# Mutating a nanobody against a streptococcal TetR-family regulator

Target, a TetR-family transcriptional regulator from Streptococcus: MTSRVYASKKVIADTFFKKLEKDNFNAITISEIVGEANLSRSTFYRYFKNKYSIVQFFIEDLLDAYLLAVDEREIEDFTSLLVIYFEFWKKNKYYLELFKRHNLLDFALDIERKKFLKVLPYSDLPWHHNSSENELFADLIVIGGVWNISLYWLENDFQLEPADLAEEIVKSLSSYKIFI

Starting binder, a 126-residue nanobody: QVQLVESGGGLVQPGGSLRLSCVASGFDDDDDDDAYDGWFRQAPGKEREGLSRIFVRYSRITSYSDSVKGRFTISRDNAKNTVYLQMNSLKPEDTAVYYCARGVLDDNGTISKTYWGQGTQVTVSS

Computed backbone of the complex, before any changes:
């Protein structure tokens, strides 16, 4: 994606998310979004199909920032990945709360799953073994489980610190080896 | 026209080191967003074996097969669009043709297309 295309998409997405602070998702019109972004409706439809595709872009952009943070820190273990992940969502908890308010949490999981399936199966991770057959479903369990834990954490006002939450998850998952 | 060109192969004694290079050219910027570079090898009469992967966009997120972990290091120079394989503590069993590849991923994380280099011979022998 060119930097000009990205900049245009970003302006539209930021405008839309600003309006979501005060207005209902269904009540916000494309005309309102483009008017406030100082863009045309034809420019909007060049980049986006509908309001859900704006949400998709916004979440993908957030997850890119997470993956770049992981990349910069050269993390090679699961606990450290989780710490960065929970630090990231605590920093961005305002958007998690918006997703919850507007019934977008299931949609966000779908986007996160697709994004992380491009990375996790091809990375060295503690649950990856010599058998490539098991890595997909193990990755899906981790993606879904960690997301569900994040929603629980949000609902409990982020009580545990990111490092403590990551340690509790790893400790809990280590217990599964006893049952399998 | 996309191209991957390996170099750096040759003859080396057991315990020695080699550094392979793979220069990528002709790839679209959009292809780089959801792609990895990888090193593979194939010995005569054996199946092609994946050795290591590195993401084009996240160049410090890597993986290694058990057969080379700790001995081989993958790295990438984004400015040169070049991927490297540093091979240390080489064994006669590492003798093979070494290939670089670029895998492009679809939205489901499945490899939609793989581009292969021509290969470079590595021979580990006394």
């Amino acid at each position: 994606m060119t930097s000009r295309v990205y900049a245009s998409k970003k302006v539209i997405a930021d405008t839309f998310f600003k309006k979501l602070e005060k207005d209902n998702f269904n009540a916000i019109t494309i005309s309102e979004i483009v008017g406030e972004a100082n863009l045309s409706r034809s420019t909007f439809y060049r980049y986006f199909k509908n309001k859900y595709s704006i949400v998709q872009f916004f979440i993908e952009d957030l997850l890119d920032a997470y993956l770049l943070a992981v990349d910069e820190r050269e993390i090679e273990d699961f606990t450290s990945l989780l710490v960065i992940y929970f630090e990231f969502w605590k920093k961005n908890k305002y958007y998690l709360e918006l997703f919850k308010r507007h019934n977008l949490l299931d949609f966000a999981l779908d986007i996160e799953r697709k994004k992380f399936l491009k990375v996790l199966p091809y990375s060295d991770l503690p649950w990856h073994h010599n058998s490539s057959e098991n890595e997909l479903f193990a990755d899906l369990i981790v993606i879904g489980g960690v997301w569900n834990i994040s929603l629980y954490w949000l609902e409990n006002d982020f009580q545990l610190e990111p490092a403590d939450l990551a340690e509790e998850i790893v400790k809990s998952l280590s217990s599964y080896k006893i049952f399998i | 026209q996309v191209q991957l060109v390996e170099s750096g192969g040759g003859l080396v004694q057991p315990g020695g080191s080699l550094r392979l290079s793979c220069v990528a050219s002709g790839f679209d910027d959009d292809d780089d967003d959801d792609a990895y570079d990888g090193w593979f090898r194939q010995a005569p009469g054996k199946e092609r074996e994946g050795l290591s992967r590195i993401f084009v966009r996240y160049s410090r997120i890597t993986s290694y097969s058990d057969s080379v972990k700790g001995r081989f290091t993958i790295s990438r120079d984004n400015a040169k669009n070049t991927v490297y394989l540093q091979m240390n503590s080489l064994k006669p069993e590492d003798t093979a043709v070494y290939y670089c590849a670029r895998g492009v991923l679809d939205d489901n994380g499945t490899i939609s297309k793989t581009y292969w280099g021509q290969g470079t011979q590595v021979t580990v022998s006394s």

The site centers on target residues D64 to E74 and K114 to D124, each stretch running from a helix into a loop. The binder's CDR2 spans both, while CDR1 and CDR3 meet target K118 and Y122, and framework residues reach target D124. Numbering is sequential along each chain and follows no antibody scheme.

Every structure and binding outcome here is computed, and none is measured. Each candidate mutates the baseline, the best binder so far.

## 1. I61F

Binder I61, in CDR2, rests against target V119. The modeled complex suggests that I61F loosens binding, so the baseline stands.

The ring reaches target L67, V70, V119 and Y122, but binder R60 and S63 lose hydrogen bonds to the target backbone. Fitting the larger side chain may cost its neighbors more than it gains in this setting.

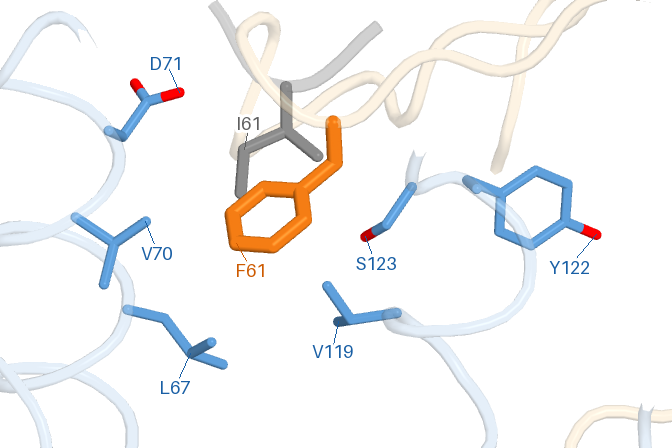
I61F near target L67, V70, V119 and Y122, with the old side chain gray, the new one orange and target residues blue. Each close-up shows one of several predicted models, with close polar atoms joined by dashes; a bond that most other predictions lack is treated as absent in the text.

## 2. F55I

Binder F55, in CDR2, lies against target V119 and Y122. The F55I variant is predicted to bind more strongly and becomes the baseline.

Isoleucine keeps the Y122 contact. Binder I61 gains target S123, while binder I111 leaves Y122. A smaller, branched hydrophobe may let CDR2 settle more comfortably.

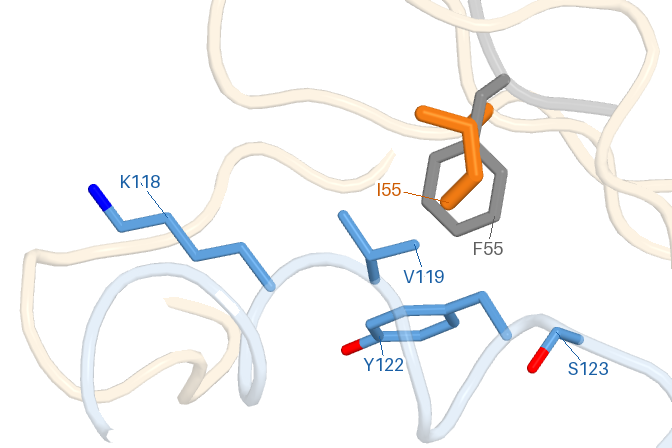
F55I beside target K118, V119, Y122 and S123.

## 3. Y58Q and D106I

Binder Y58, in CDR2, hydrogen-bonds to target D64 and covers L67, L68, D71 and V119. Binder D106, in CDR3, grazes target K118. Should the binder carry Y58Q and D106I, its predicted affinity will fall sharply. Neither is kept.

The variant has no reliable placement on the target. Losing the well-connected ring is the likelier cause, though the pair does not isolate it.

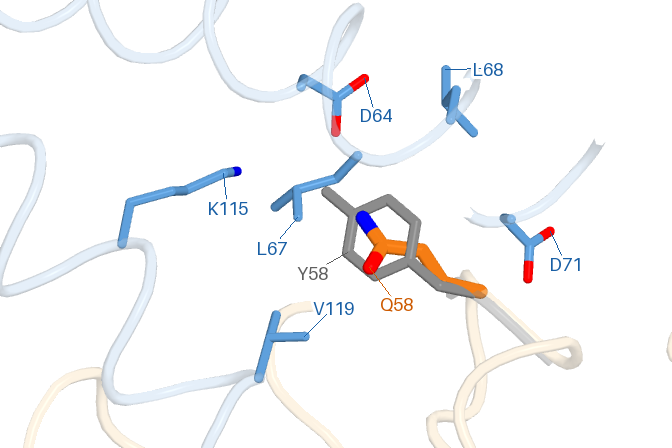
Y58Q laid onto the earlier design's pose, near target D64, L67, L68 and D71.

## 4. S59P

Binder S59, in CDR2, hydrogen-bonds through its backbone to target D71. The binder bearing S59P outperforms the baseline in prediction and replaces it.

Proline gives up that bond and only brushes D71, while binder D30 picks up a hydrogen bond to the backbone of target M1. The local contacts do not explain the gain, but proline may stiffen the loop in a suitable shape.

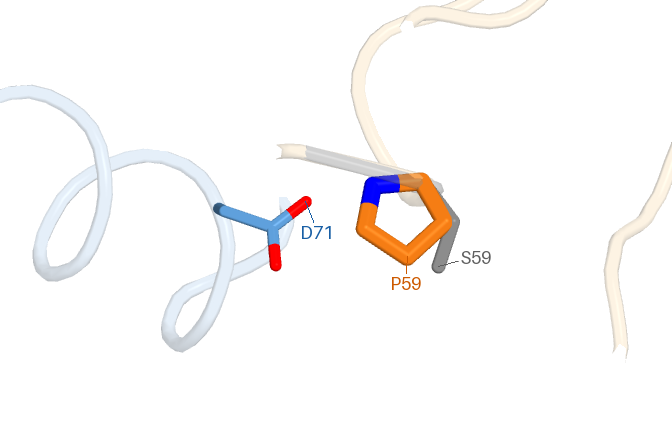
S59P next to target D71.

## 5. Y58H

This mutation changes binder Y58 alone, with its bond to target D64 and its contacts with L67, L68, D71 and V119. In predicted binding, Y58H against the baseline gives a large advantage to the baseline, which stays.

No dependable complex emerges. Histidine is shorter and more polar, so it probably cannot both cover the leucines and reach D64.

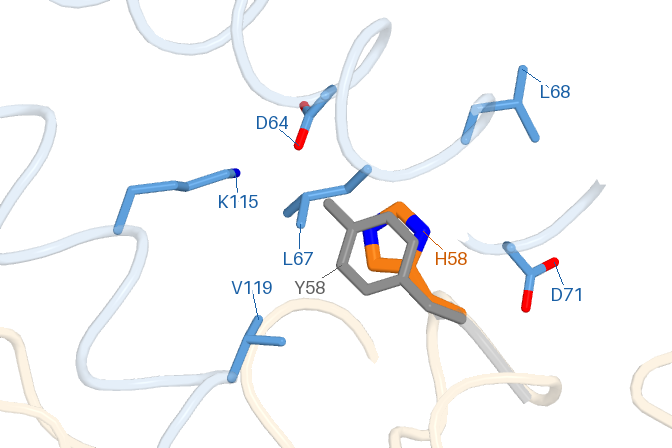
Y58H among target D64, L67, L68, D71 and V119.

## 6. D29W

Binder D29, in CDR1, makes only glancing contact with target M1. The modeled complex suggests that D29W leaves binding about the same, and it is not adopted.

Tryptophan does lie against M1, but a chain end is often mobile and may offer little reward for covering it.

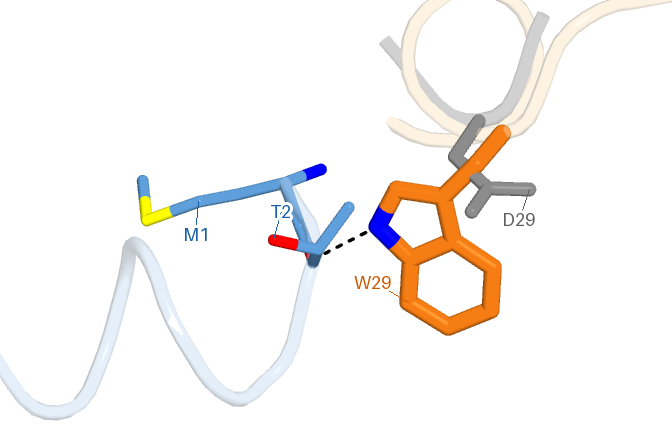
D29W beside target M1 and T2.

## 7. I61T and G109D

Binder I61 contacts target V119 and S123, and the backbone of G109, in CDR3, hydrogen-bonds to target Y122. The variant with I61T and G109D is expected to bind far less strongly and is dropped.

Its position on the target is uncertain. Threonine may be too small and polar for the V119 patch, or aspartate may disturb CDR3, and the two effects cannot be separated.

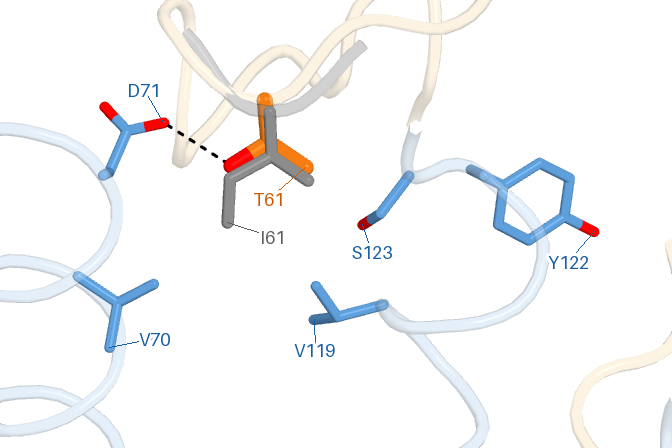
I61T near target V70, V119, Y122 and S123.

## 8. Y58F and I61L

Binder Y58 bonds to target D64 and covers the nearby leucines, while I61 meets target V119 and S123. With Y58F and I61L, affinity is expected to fall steeply, so the baseline holds.

F58 retains target L67, L68 and D71 but lacks the hydroxyl for D64, and binder R57 also loses its salt bridge to D64. Both mutated residues leave target V119, with L61 now touching E76 and S123. Losing the hold on D64 is a plausible cause, though leucine may contribute.

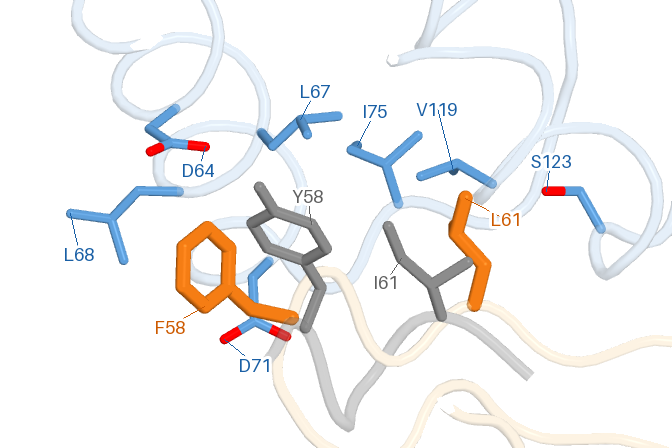
Y58F and I61L with target D64, L67, L68, D71, V119 and S123.

## 9. I55M

Binder I55 sits against target Y122. The binder bearing I55M is predicted to underperform the baseline, so isoleucine stays.

Methionine only skims target K118 and Y122. Binder I61 loses target S123, and binder T62 loses its backbone bond with target D124. A compact side chain seems to seat this region better than a long, flexible one.

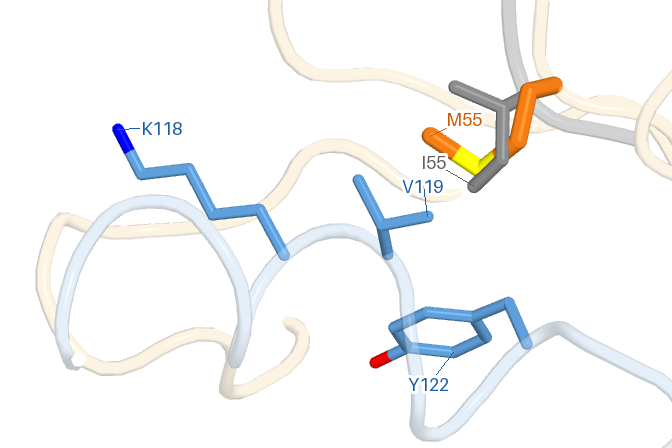
I55M beside target K118, V119 and Y122.

## 10. G109A and T110R

In CDR3, binder G109 bonds through its backbone to target Y122, while T110 has no lasting target contact. Setting G109A with T110R against the baseline, the predicted advantage goes to the variant, and both carry forward.

A109 trades the Y122 bond for contact with target L117 and K118, and binder D33 gains a hydrogen bond to the backbone of target M1. R110 finds no steady partner. The added methyl may help, or arginine may act indirectly, but neither is tested alone.

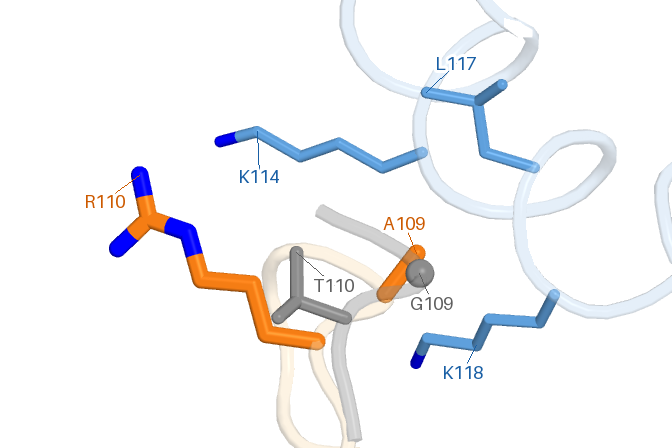
G109A and T110R near target K114, L117 and K118.

## 11. R60G

Binder R60, in CDR2, lies along target D71 and E74, with a backbone bond to D71 and a salt bridge to E74. The modeled complex suggests that R60G weakens binding, and arginine stays.

Only the backbone bond survives. The loss probably reflects removing a positive side chain from this acidic patch.

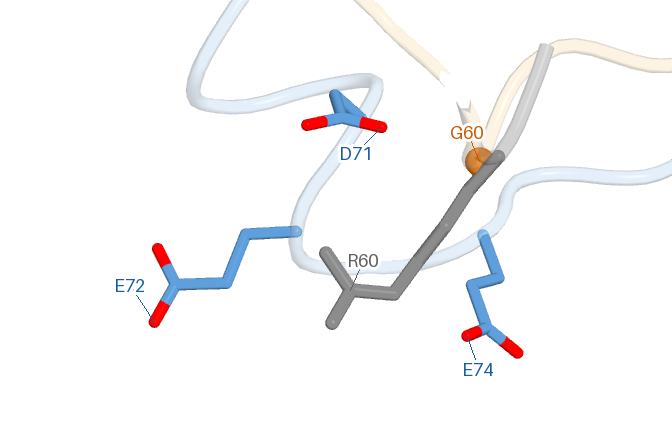
R60G beside target D71, E72 and E74.

## 12. R60K

The same binder arginine, paired with target E74 and touching D71, now becomes lysine. The R60K variant is predicted to bind about as strongly, leaving the baseline unchanged.

Lysine reproduces these contacts, and binder I61 adds a backbone bond to D71. Either long, positive side chain appears to serve.

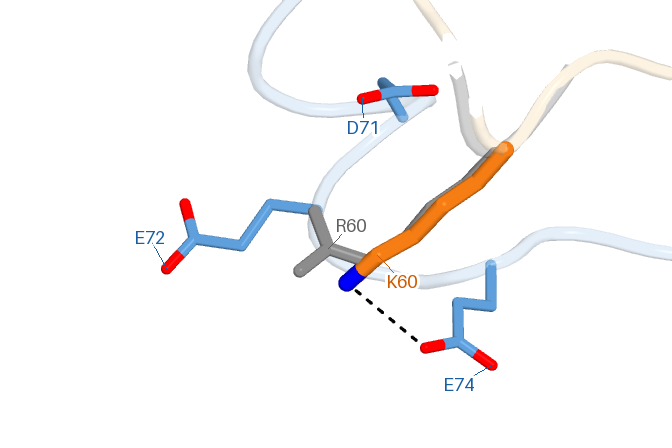
R60K beside target D71, E72 and E74.

## 13. I55T, R57Y and R60H

Binder I55 touches target Y122, while R57 and R60 form salt bridges with target D64 and E74, respectively. Should the binder carry I55T, R57Y and R60H, its computed affinity will drop greatly. None is kept.

The model cannot place this variant with confidence. Removing positive charges that face an acidic surface, along with a hydrophobic contact, may undo the fit of CDR2, but no single mutation can be blamed.

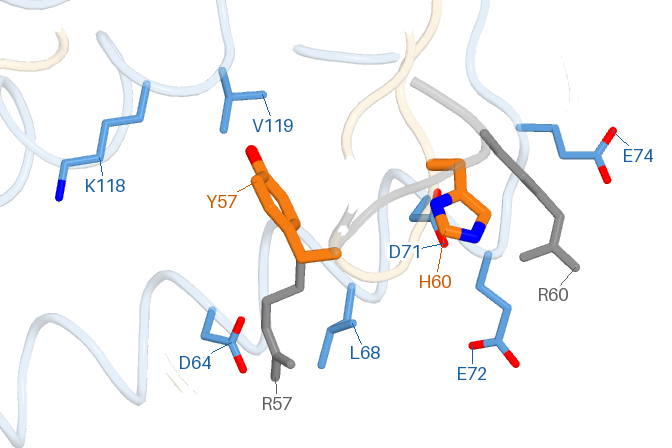
R60H and R57Y laid onto the earlier design's pose, near target D64, L68, D71 and E74.

## 14. I61F, G103A and A109G

Binder I61 meets target V119 and S123. In CDR3, G103 has no steady target partner and A109 touches target L117 and K118. The binder bearing I61F, G103A and A109G is predicted to outperform the baseline and takes its place.

F61 adds target L67 and V70, G109 recovers its bond to Y122, and A103 makes no lasting contact. Binder Y58 gains a hydrogen bond to target K115, binder I55 shifts from Y122 to V119, and binder R60 leaves E74.

The ring plausibly bridges the hydrophobic faces of both helices. Yet I61F alone fares worse in candidate 1, so any benefit seems to depend on the accompanying or earlier mutations.

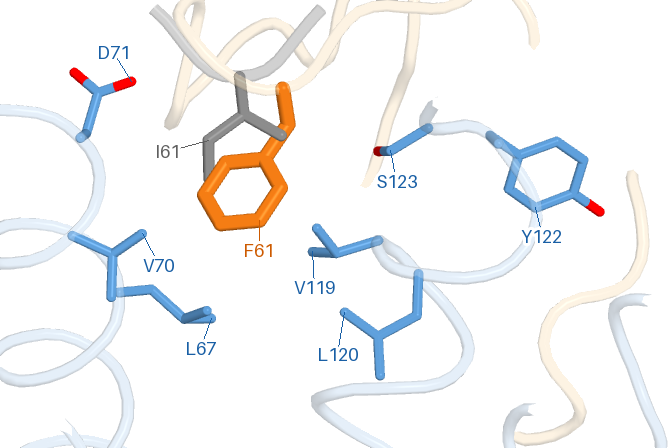
I61F among target L67, V70, V119, Y122 and S123.

## 15. R110K

Binder R110 now brushes target Y122. R110K against the baseline is roughly a tie in predicted binding, so arginine remains.

Lysine makes the same faint contact, suggesting that the choice between these positive residues matters little at the rim.

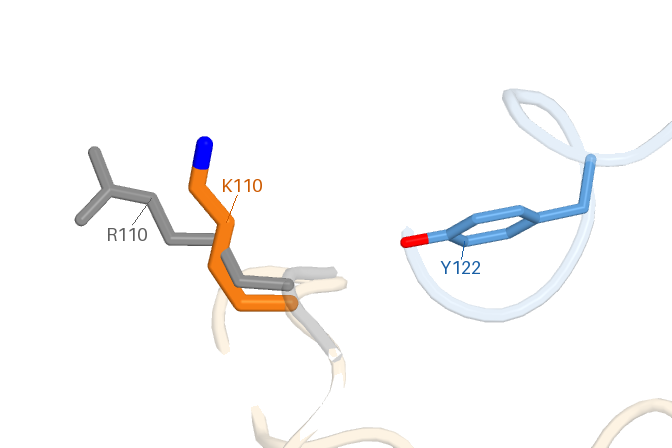
R110K near target Y122.

## 16. R60G

In this baseline, binder R60 rests against target D71 and bonds to it through the backbone. The modeled complex suggests that R60G leaves binding about unchanged, and the baseline is retained.

Glycine preserves the backbone bond. Unlike in candidate 11, there is no salt bridge with target E74 to lose, which probably makes the side chain dispensable.

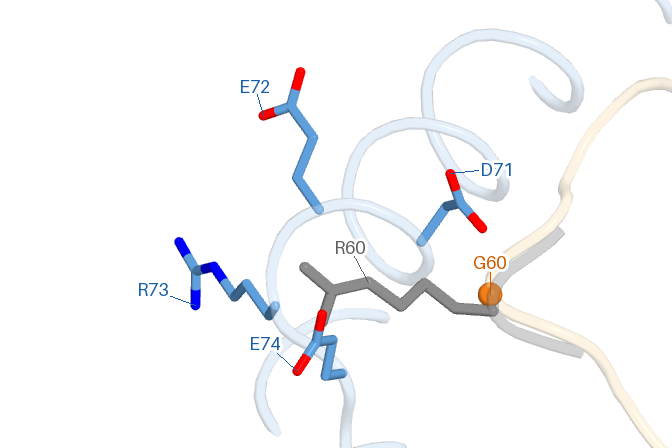
R60G with target D71, E72, R73 and E74.

## 17. L105M

Binder L105, in CDR3, nestles against target K118 and Y122. The L105M variant is predicted to bind less strongly and is set aside.

Methionine keeps both partners, but contacts shift elsewhere. Binder I55, F61 and T62 gain contact with target Y122, while T62 loses its backbone bond with target D124 and binder S63 loses its hold on target Y122 and S123. Leucine's shape may keep the binder better aligned along this loop.

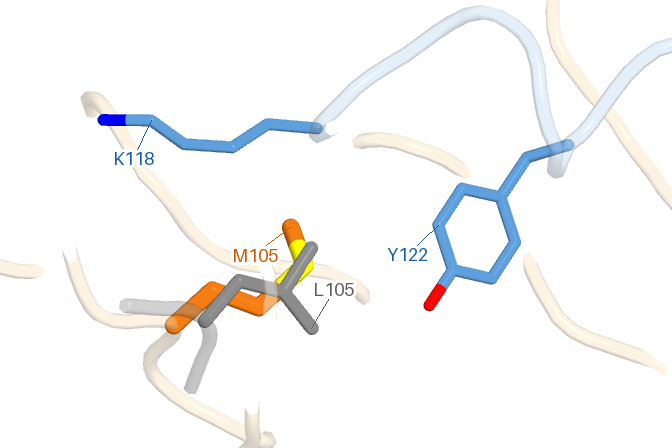
L105M beside target K118 and Y122.

## The best design

Candidate 14 is the best overall. It differs from the start by F55I, S59P, I61F, G103A and T110R, and is predicted to bind far better, with a confidently modeled interface.

Final sequence: QVQLVESGGGLVQPGGSLRLSCVASGFDDDDDDDAYDGWFRQAPGKEREGLSRIIVRYPRFTSYSDSVKGRFTISRDNAKNTVYLQMNSLKPEDTAVYYCARAVLDDNGRISKTYWGQGTQVTVSS

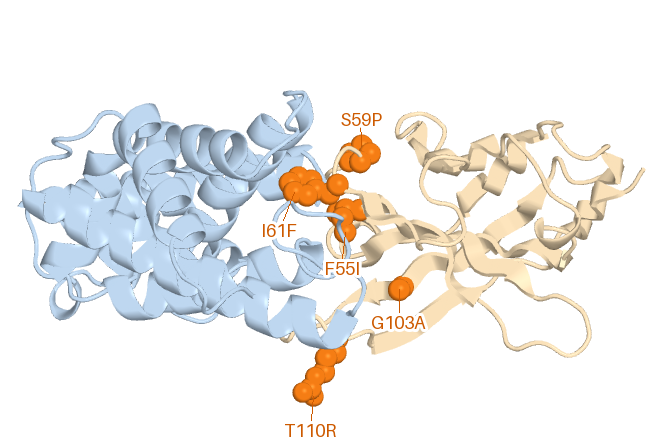
The whole final complex, with the target pale blue, the binder pale orange and side chains that differ from the start as orange spheres.

## What this target wants from a binder

The predictions favor an interface built around CDR2. Binder position 58 suits tyrosine, whose ring covers target L67, L68 and V119 while its hydroxyl reaches D64 and K115. Binder R57 supplies a positive partner for D64. Isoleucine is preferred to phenylalanine or methionine at 55, and proline to serine at 59. Position 61 suits a hydrophobe facing target V119, either isoleucine or, in the final context, phenylalanine. A positive side chain at 60 appears to matter when it reaches target E74.

Around target K118 and the Y122 to D124 loop, the favored design keeps leucine at 105 and hydrogen bonds from binder residues 62 to 64 and G109. Binder D34 and D107 pair with K118, though neither is tested by mutation. The substitutions tried at peripheral positions 29 and 110 make little predicted difference when made alone.

The predictions argue against replacing Y58 or putting methionine at 55 or 105. With less certainty, because the mutations come in combinations, they also disfavor threonine or leucine at 61, aspartate at 109, and stripping CDR2 of its positive charges.